# Designing a helical minibinder for an archaeal PIN domain

A single tyrosine stands out on one helical face of a PIN domain-containing protein from Archaea, the only aromatic residue in a patch of aliphatic, polar and charged side chains. That protein, possibly represented here by just one domain, was the target for a 93-residue minibinder. Every structure and outcome below was computed, and no affinity was measured at the bench.

Target sequence: MIVIDASAIAKYILKEEGWEHLEQYLAMGPVSVDHALLEVTNAVWKHFVLYEWVDKEIAEKMFRAIDLLPNVIPFERFQGYLKEAREIAVECRISVYDSLYISQARKYGTLLTSDKKQGKIAEGLGINVIFI

Starting binder sequence: DSDESRESAALRFQLLKYFFMLQDDIAGPGFSADDSERLWEEFDEVVAQFRRQRERADDDDDDEEDEEDREILEAFEELAEEVEEARRRRRRR

Computed backbone of the complex, before any changes:
Amino acid sequence: MIVIDASAIAKYILKEEGWEHLEQYLAMGPVSVDHALLEVTNAVWKHFVLYEWVDKEIAEKMFRAIDLLPNVIPFERFQGYLKEAREIAVECRISVYDSLYISQARKYGTLLTSDKKQGKIAEGLGINVIFI
Amino acid sequence: DSDESRESAALRFQLLKYFFMLQDDIAGPGFSADDSERLWEEFDEVVAQFRRQRERADDDDDDEEDEEDREILEAFEELAEEVEEARRRRRRR
Repeated sequence: MIVIDASAIAKYILKEEGWEHLEQYLAMGPVSVDHALLEVTNAVWKHFVLYEWVDKEIAEKMFRAIDLLPNVIPFERFQGYLKEAREIAVECRISVYDSLYISQARKYGTLLTSDKKQGKIAEGLGINVIFI
Repeated sequence: DSDESRESAALRFQLLKYFFMLQDDIAGPGFSADDSERLWEEFDEVVAQFRRQRERADDDDDDEEDEEDREILEAFEELAEEVEEARRRRRRR
């Protein structure tokens, strides 16, 4: 089973360059943690409010797509990964948020990420990584 | 994790994909009325495929799984109806 992190989900929702390559993996039913929903929602908010790269109509479509994500991606409670995540975060000197996905990917075996730094750390921990 | 579970995941993603594309049809650039009609027909076919898969799963009869699939389909259909209504108002006859 593949763990998809917030960076890859955001790439799909925001239609960042190369987002089409995610479709094959999304069709496989990847898993994530529920905190990803907050991160992706905030990314859309930034694009609308801070960066003004998208207008209100586009932002509302993106928010609606996020509302549908739980029907496509099983989101596990982040609390089940939090203890290991903070150990990883301290050891690897990365955020606890990023460490949630690494902890989940240790359980499931594979991390799908668009964050090269995050992916390299996961590889160093023996996790199979799909860079998108 | 069965072949049926993988097919269900693929169909759920297809529903999201076409719904996102249909929203682009209303607000996005570079589409024609023929393209829009084709996208709606494709969405309807994915809904039909999802319903057919669900009907086969009823023979195995996990009521909790059937209820979840029904709720998923209803959520996509309700949002698609909102998009279609907004589209009709923009076109004006």

A script chose the substitutions, and each variant was made from and compared with the incumbent, the best design up to that point. The starting binder had no reliable placement on the target.

## 1. F76L

F76L, in binder helix 3, ranked lower than the starting design. Leucine kept the position hydrophobic but gave up the broad, flat ring of phenylalanine. Neither design could be placed reliably, so no particular contact could account for the decline. The starting design remained the incumbent.

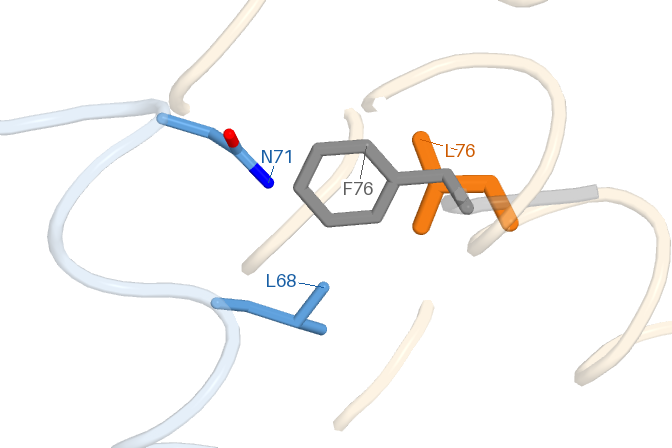
F76L near target L68 and N71, with the old side chain in gray, the new one in orange and target residues in blue. The close-ups each come from a single predicted structure, whose polar contacts are dashed; some don't hold up in repeat predictions, and the text doesn't count them.

## 2. E81R

The calculation was indifferent to E81R, also in binder helix 3. The substitution reversed a charge while retaining a long side chain well suited to a helix. The binding mode stayed unresolved, and the substitution was not kept.

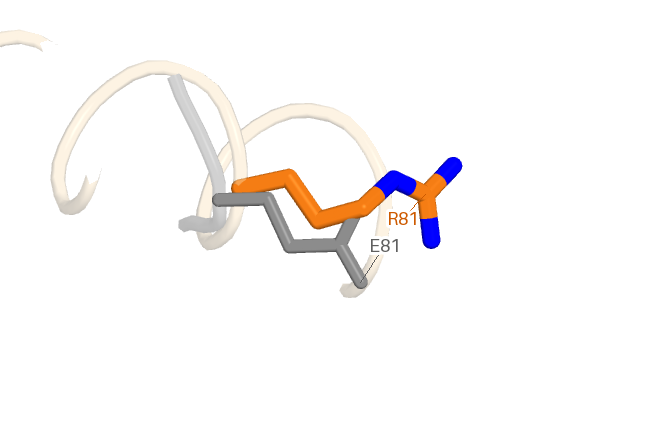
E81R, with no target residue near enough to be drawn.

## 3. R12A

R12A, in binder helix 1, was disfavored by the calculation. Alanine is an excellent helix former, but it lacks the reach, positive charge and hydrogen-bond donors of the arginine side chain. With no dependable complex to inspect, it was unclear which of these mattered. Binder R12 stayed.

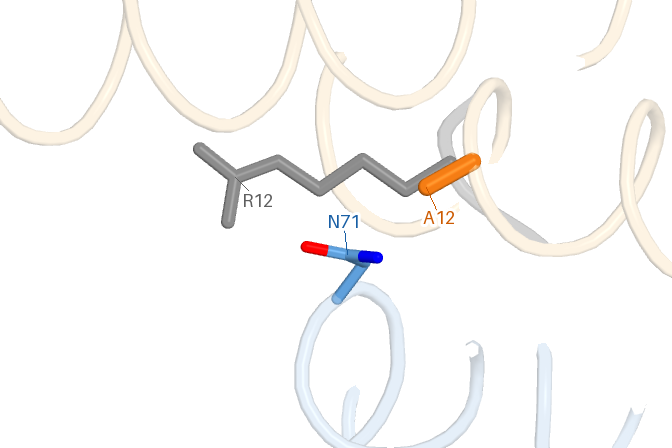
R12A beside target N71.

## 4. F13K and F20Y

Together, F13K and F20Y ranked lower than the incumbent. Both lay on the same face of binder helix 1, where one exchanged a ring for a charged chain and the other added a hydroxyl. A more polar face may have been less suitable, but the placement was still uncertain and the two effects could not be separated. Neither was retained.

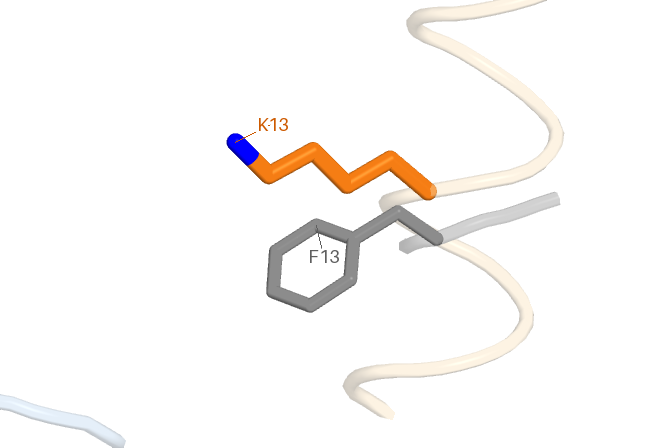
F13K, with the old binder laid onto the new pose and no target residue close enough to show.

## 5. I72T

I72T, in binder helix 3, was predicted to be strongly advantageous. For the first time the binder settled into a well-defined position, with its new T72 resting against target N71 and forming a hydrogen bond to it. Threonine is branched like isoleucine, but is smaller and carries a hydroxyl, so it plausibly suited the polar asparagine better than a pure hydrocarbon did.

This variant became the incumbent, and its model made the wider interface readable. Binder helix 1 laid F13, L16, F19 and F20 along a largely hydrophobic stretch of the target that included the tyrosine, Y12.

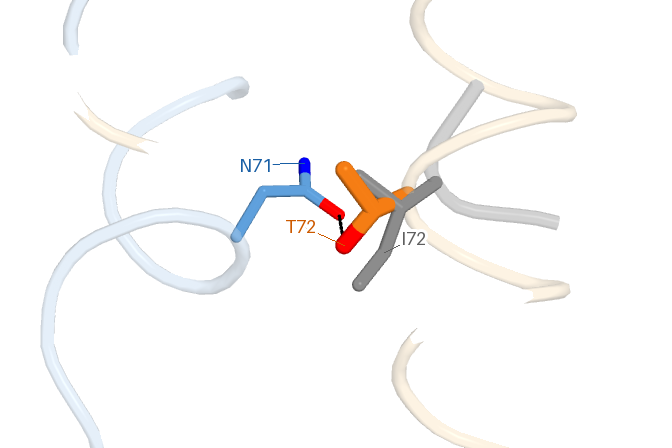
I72T next to target N71.

## 6. R12L and E71D

The pairing of R12L in binder helix 1 with E71D in helix 3 was predicted to be severely damaging. In the incumbent, binder R12 hydrogen-bonded to the backbone of target N71, whereas binder E71 only grazed that residue. The variant lost its defined placement.

A leucine side chain cannot donate a hydrogen bond, which makes the loss of arginine a reasonable suspect, consistent with the earlier decline for R12A. Shortening the glutamate could also have contributed. Both substitutions were discarded.

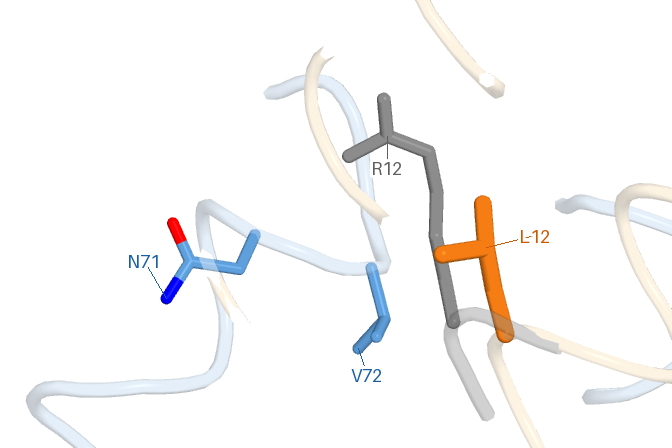
R12L with target N71 and V72.

## 7. L16R and F20V

L16R with F20V, both in binder helix 1, ranked far lower. Binder L16 had nestled against target Y12, L68 and V72, while binder F20 had covered target Y12, I13, K15 and A65. Afterward, no trustworthy complex was found.

The pair introduced a charge into a greasy patch and removed much of the neighboring hydrophobic bulk. Either change could have upset the fit, and the incumbent stood.

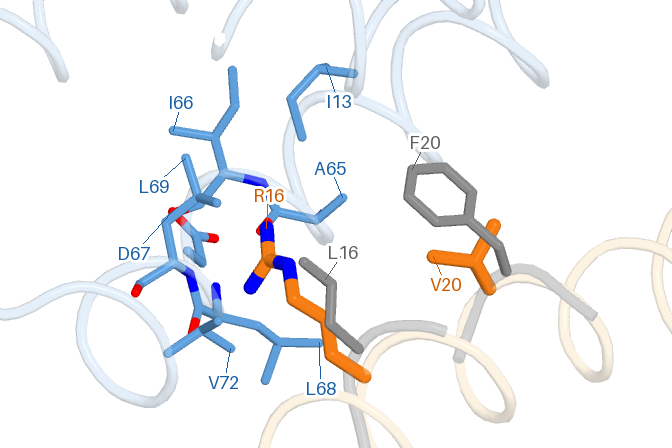
L16R and F20V laid onto the earlier design's pose, among target residues including I13, A65, L68 and V72.

## 8. F13H and F19Y

The calculation heavily disfavored the combination of F13H and F19Y in binder helix 1. Binder F13 had lain across target Y12, E23, L26, A27 and V72, and binder F19 against target R64, A65 and L68. The variant could no longer be positioned with confidence.

Both replacements were still aromatic, but both added polar atoms, which are costly to bury without hydrogen-bond partners. This variant alone could not apportion the loss, and it was set aside.

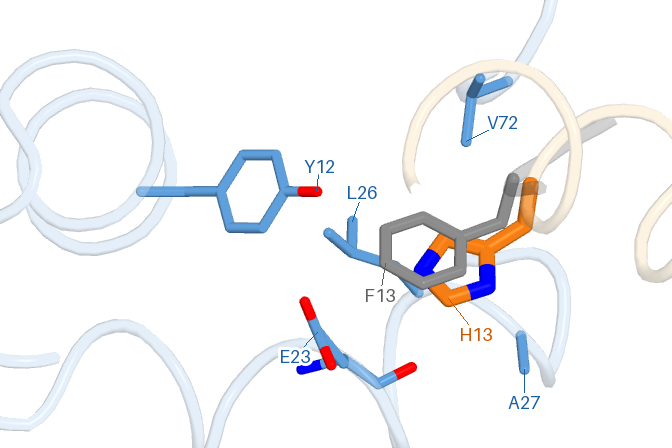
F13H amid target Y12, E23, L26, A27 and V72.

## 9. F19Y

On its own, F19Y ranked lower than the incumbent. The tyrosine touched the same target residues as the phenylalanine had, R64, A65 and L68, and its hydroxyl gained no hydrogen bond to the target. Elsewhere, the salt bridge between binder D24 and target K61 disappeared, perhaps through a small shift of the helix. Phenylalanine was kept.

Because this decline was milder and the complex survived, F13H probably contributed to the much larger loss in the preceding variant.

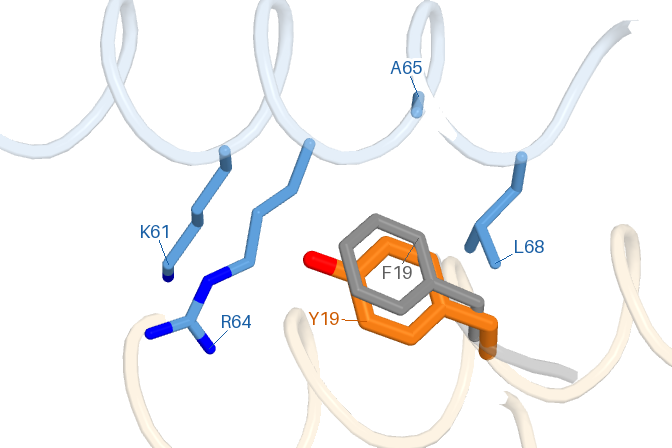
F19Y alongside target K61, R64, A65 and L68.

## 10. L16K

L16K was predicted to be highly damaging. The binder leucine's contacts with target Y12, L68 and V72 gave way to an unresolved binding mode. Those neighbors offer no negative charge to compensate a buried lysine, so the likely cost was stripping water from a charged group. The same reasoning fits the variant containing L16R, although here a single substitution was sufficient. Binder L16 was retained.

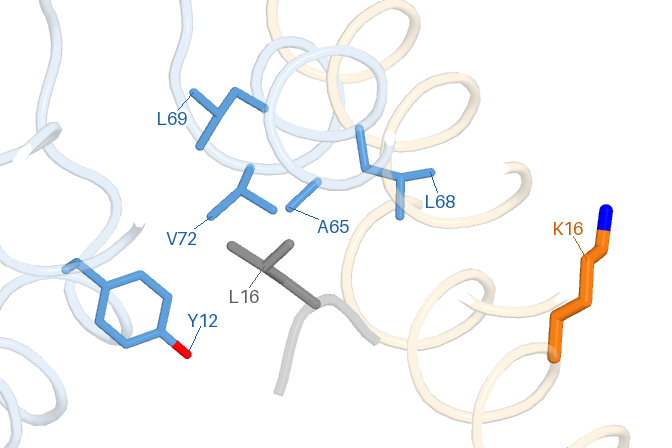
L16K laid onto the earlier design's pose, with target Y12, A65, L68, L69 and V72.

## 11. F20I and E68W

F20I in binder helix 1, combined with E68W in helix 3, was favored by the calculation. The smaller isoleucine kept contact with target Y12 and A65 but no longer reached I13 or K15, and binder F13 lost touch with target V72. Binder E68 had made no lasting contact, whereas W68 leaned on target N71 and P74 and hydrogen-bonded to the backbone of P70.

Tryptophan offers both a wide nonpolar surface and a ring NH donor, an apt combination for an edge with prolines and an available backbone carbonyl. That is an appealing explanation, but neither substitution was tested alone. Both entered the new incumbent.

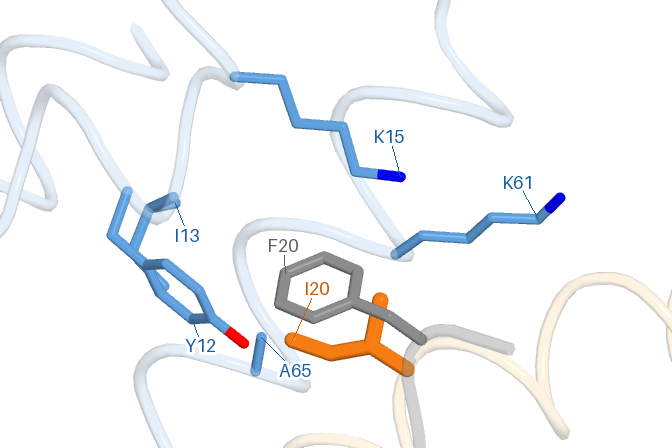
F20I near target Y12, I13, K15, K61 and A65.

## 12. A27S

A27S, in binder helix 1, ranked higher. The binder's alanine had simply rested against target K61, while serine formed a hydrogen bond with it. A hydroxyl adds little bulk and can accept a hydrogen bond from lysine, which probably explains the gain. The substitution was carried forward.

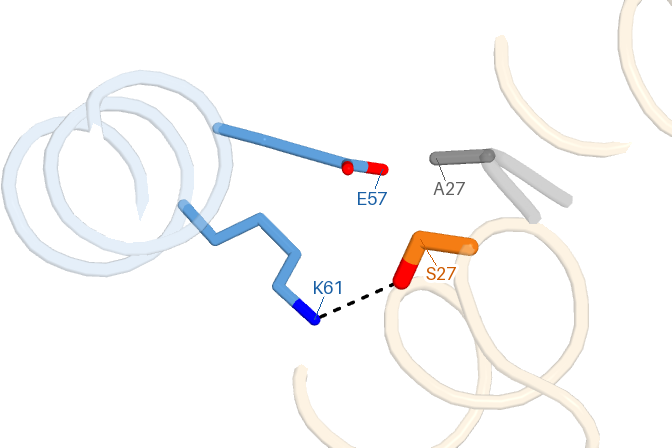
A27S with target E57 and K61.

## 13. Q23E

Q23E, in binder helix 1, was strongly disfavored by the calculation. Binder Q23 had lain against target K61, and with glutamate the complex became too uncertain to interpret.

An acid beside a lysine might look attractive, but target E57 and E60 were also nearby, as was the binder's own D24. Repulsion or the cost of partly burying a charge may have outweighed any attraction. Glutamine stayed.

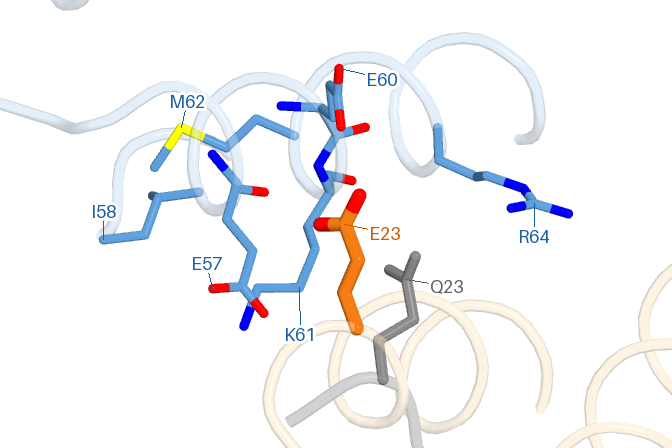
Q23E laid onto the earlier design's pose, near target residues including E57, E60, K61 and R64.

## 14. D69N

D69N, in binder helix 3, was predicted to be tolerated, ranking about level with the incumbent. Neither side chain made persistent contact with the target, so removing the charge had little to act on, even immediately beside binder W68. The incumbent was unchanged.

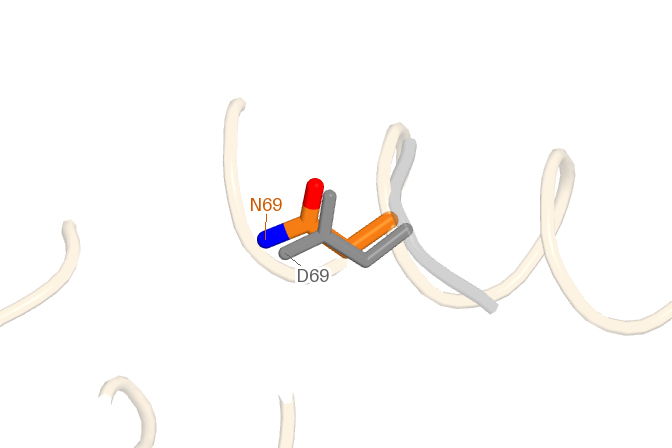
D69N, with no target residue within drawing range.

## 15. A10V and F76V

A10V in binder helix 1 and F76V in helix 3 together ranked far lower. The backbone of binder A10 had hydrogen-bonded to the backbone of target A27, and binder F76 had pressed against target L68. The variant had no dependable placement.

Valine is a relatively poor helix former, and at position 76 it would also reach less far than phenylalanine. A need for bulk there would agree with the earlier F76L result, though A10V may have shared responsibility. Neither was adopted.

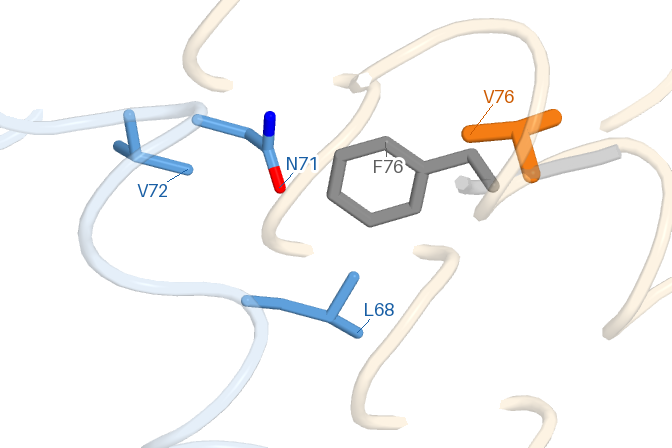
F76V laid onto the earlier design's pose, beside target L68, N71 and V72.

## 16. D3A

D3A, near the start of binder helix 1, left the ranking essentially unchanged. Neither aspartate nor alanine engaged the target steadily. A hydrogen bond appeared between binder Q23 and target R64, far from the substitution, but it brought no evident benefit. The variant was not taken forward.

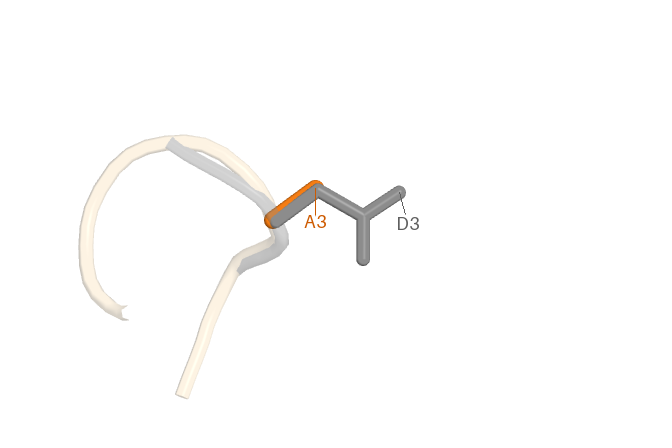
D3A, with no target residue lying close enough to appear.

## 17. A10E and A75T

A10E in binder helix 1, with A75T in helix 3, was predicted to be advantageous. Binder E10 preserved the backbone hydrogen bond to target A27, and binder T75 only brushed target L68 and N71, as alanine had. Elsewhere, binder F76 gained contact with target N71, while binder L16 lost one with target A65.

These small rearrangements did not clearly explain the gain, and neither substitution could be credited separately. Both were kept in the new incumbent.

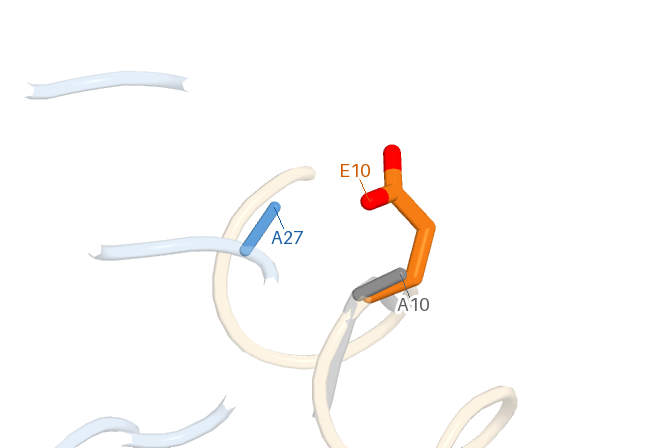
A10E next to target A27.

## 18. Q23E and R70E

The calculation sharply disfavored Q23E in binder helix 1 together with R70E in helix 3. In the incumbent, binder Q23 lay against target K61 and hydrogen-bonded to target R64. Glutamate kept the K61 contact, added a backbone hydrogen bond there and formed a salt bridge with R64. Binder position 70 had no steady target contact in either form. Binder F13 regained target V72, but binder W68 lost its hydrogen bond to the backbone of target P70.

The local contacts looked better and did not explain so large a drop. Given its earlier result alone, Q23E was the likelier cause, although R70E also made an already acidic binder more negative. A modelled salt bridge was evidently no guarantee of a better design, and both substitutions were dropped.

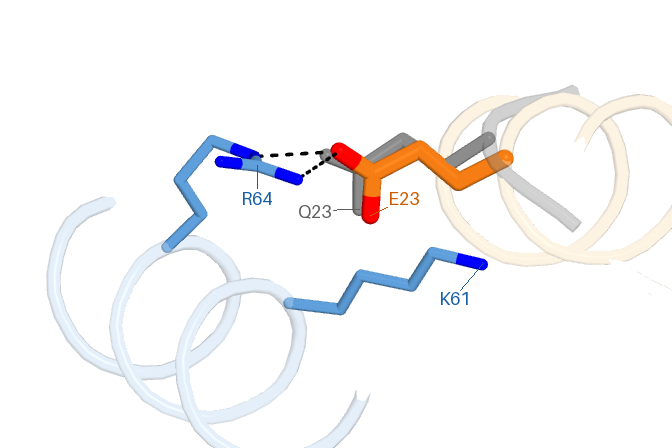
Q23E with target K61 and R64.

## The best design

The best design was variant 17, which carried A10E, F20I, A27S, E68W, I72T and A75T. It ranked far higher than the start and had a confidently predicted interface.

Final binder sequence: DSDESRESAELRFQLLKYFIMLQDDISGPGFSADDSERLWEEFDEVVAQFRRQRERADDDDDDEEDEWDRETLETFEELAEEVEEARRRRRRR

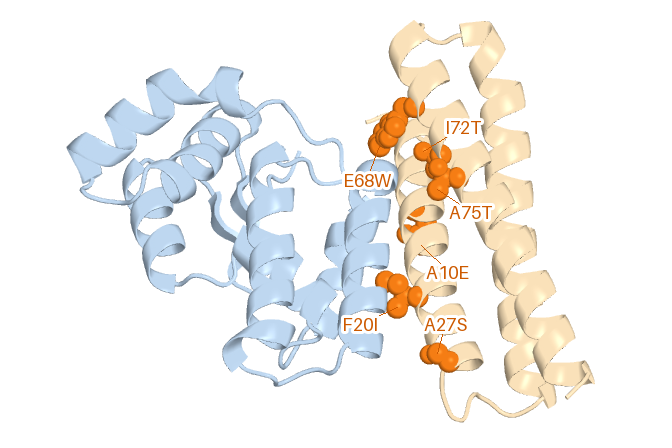
The whole final complex, with the target in pale blue, the binder in pale orange and side chains that differ from the start as orange spheres.

## What this target wants from a binder

The predictions favored a hydrophobic stripe on binder helix 1. F13 covered target Y12, E23, L26 and A27; L16 met target L68 and V72; F19 met target R64 and L68; and I20 met target Y12 and A65. The clearest preferences were for leucine over lysine at 16 and phenylalanine over tyrosine at 19. From helix 3, binder F76 and L79 added nonpolar contact with target L68.

Around this core, the calculation favored well-placed hydrogen bonds. Small hydroxyl side chains had the most direct support, with binder T72 engaging target N71 and binder S27 engaging target K61. Binder R12 and W68 reached the target backbone at N71 and P70, respectively, although W68 was only assessed alongside F20I. Neutral binder Q23 suited target K61 and R64. Salt bridges from binder K17 to target E23, binder D24 to target K15 and K61, and binder E82 to target R64 completed the modelled rim, but those binder positions were never varied.

The predictions argued against adding charged or polar groups to the hydrophobic stripe, shrinking binder F76, removing binder R12, or placing glutamate at binder position 23, even where it could form a salt bridge.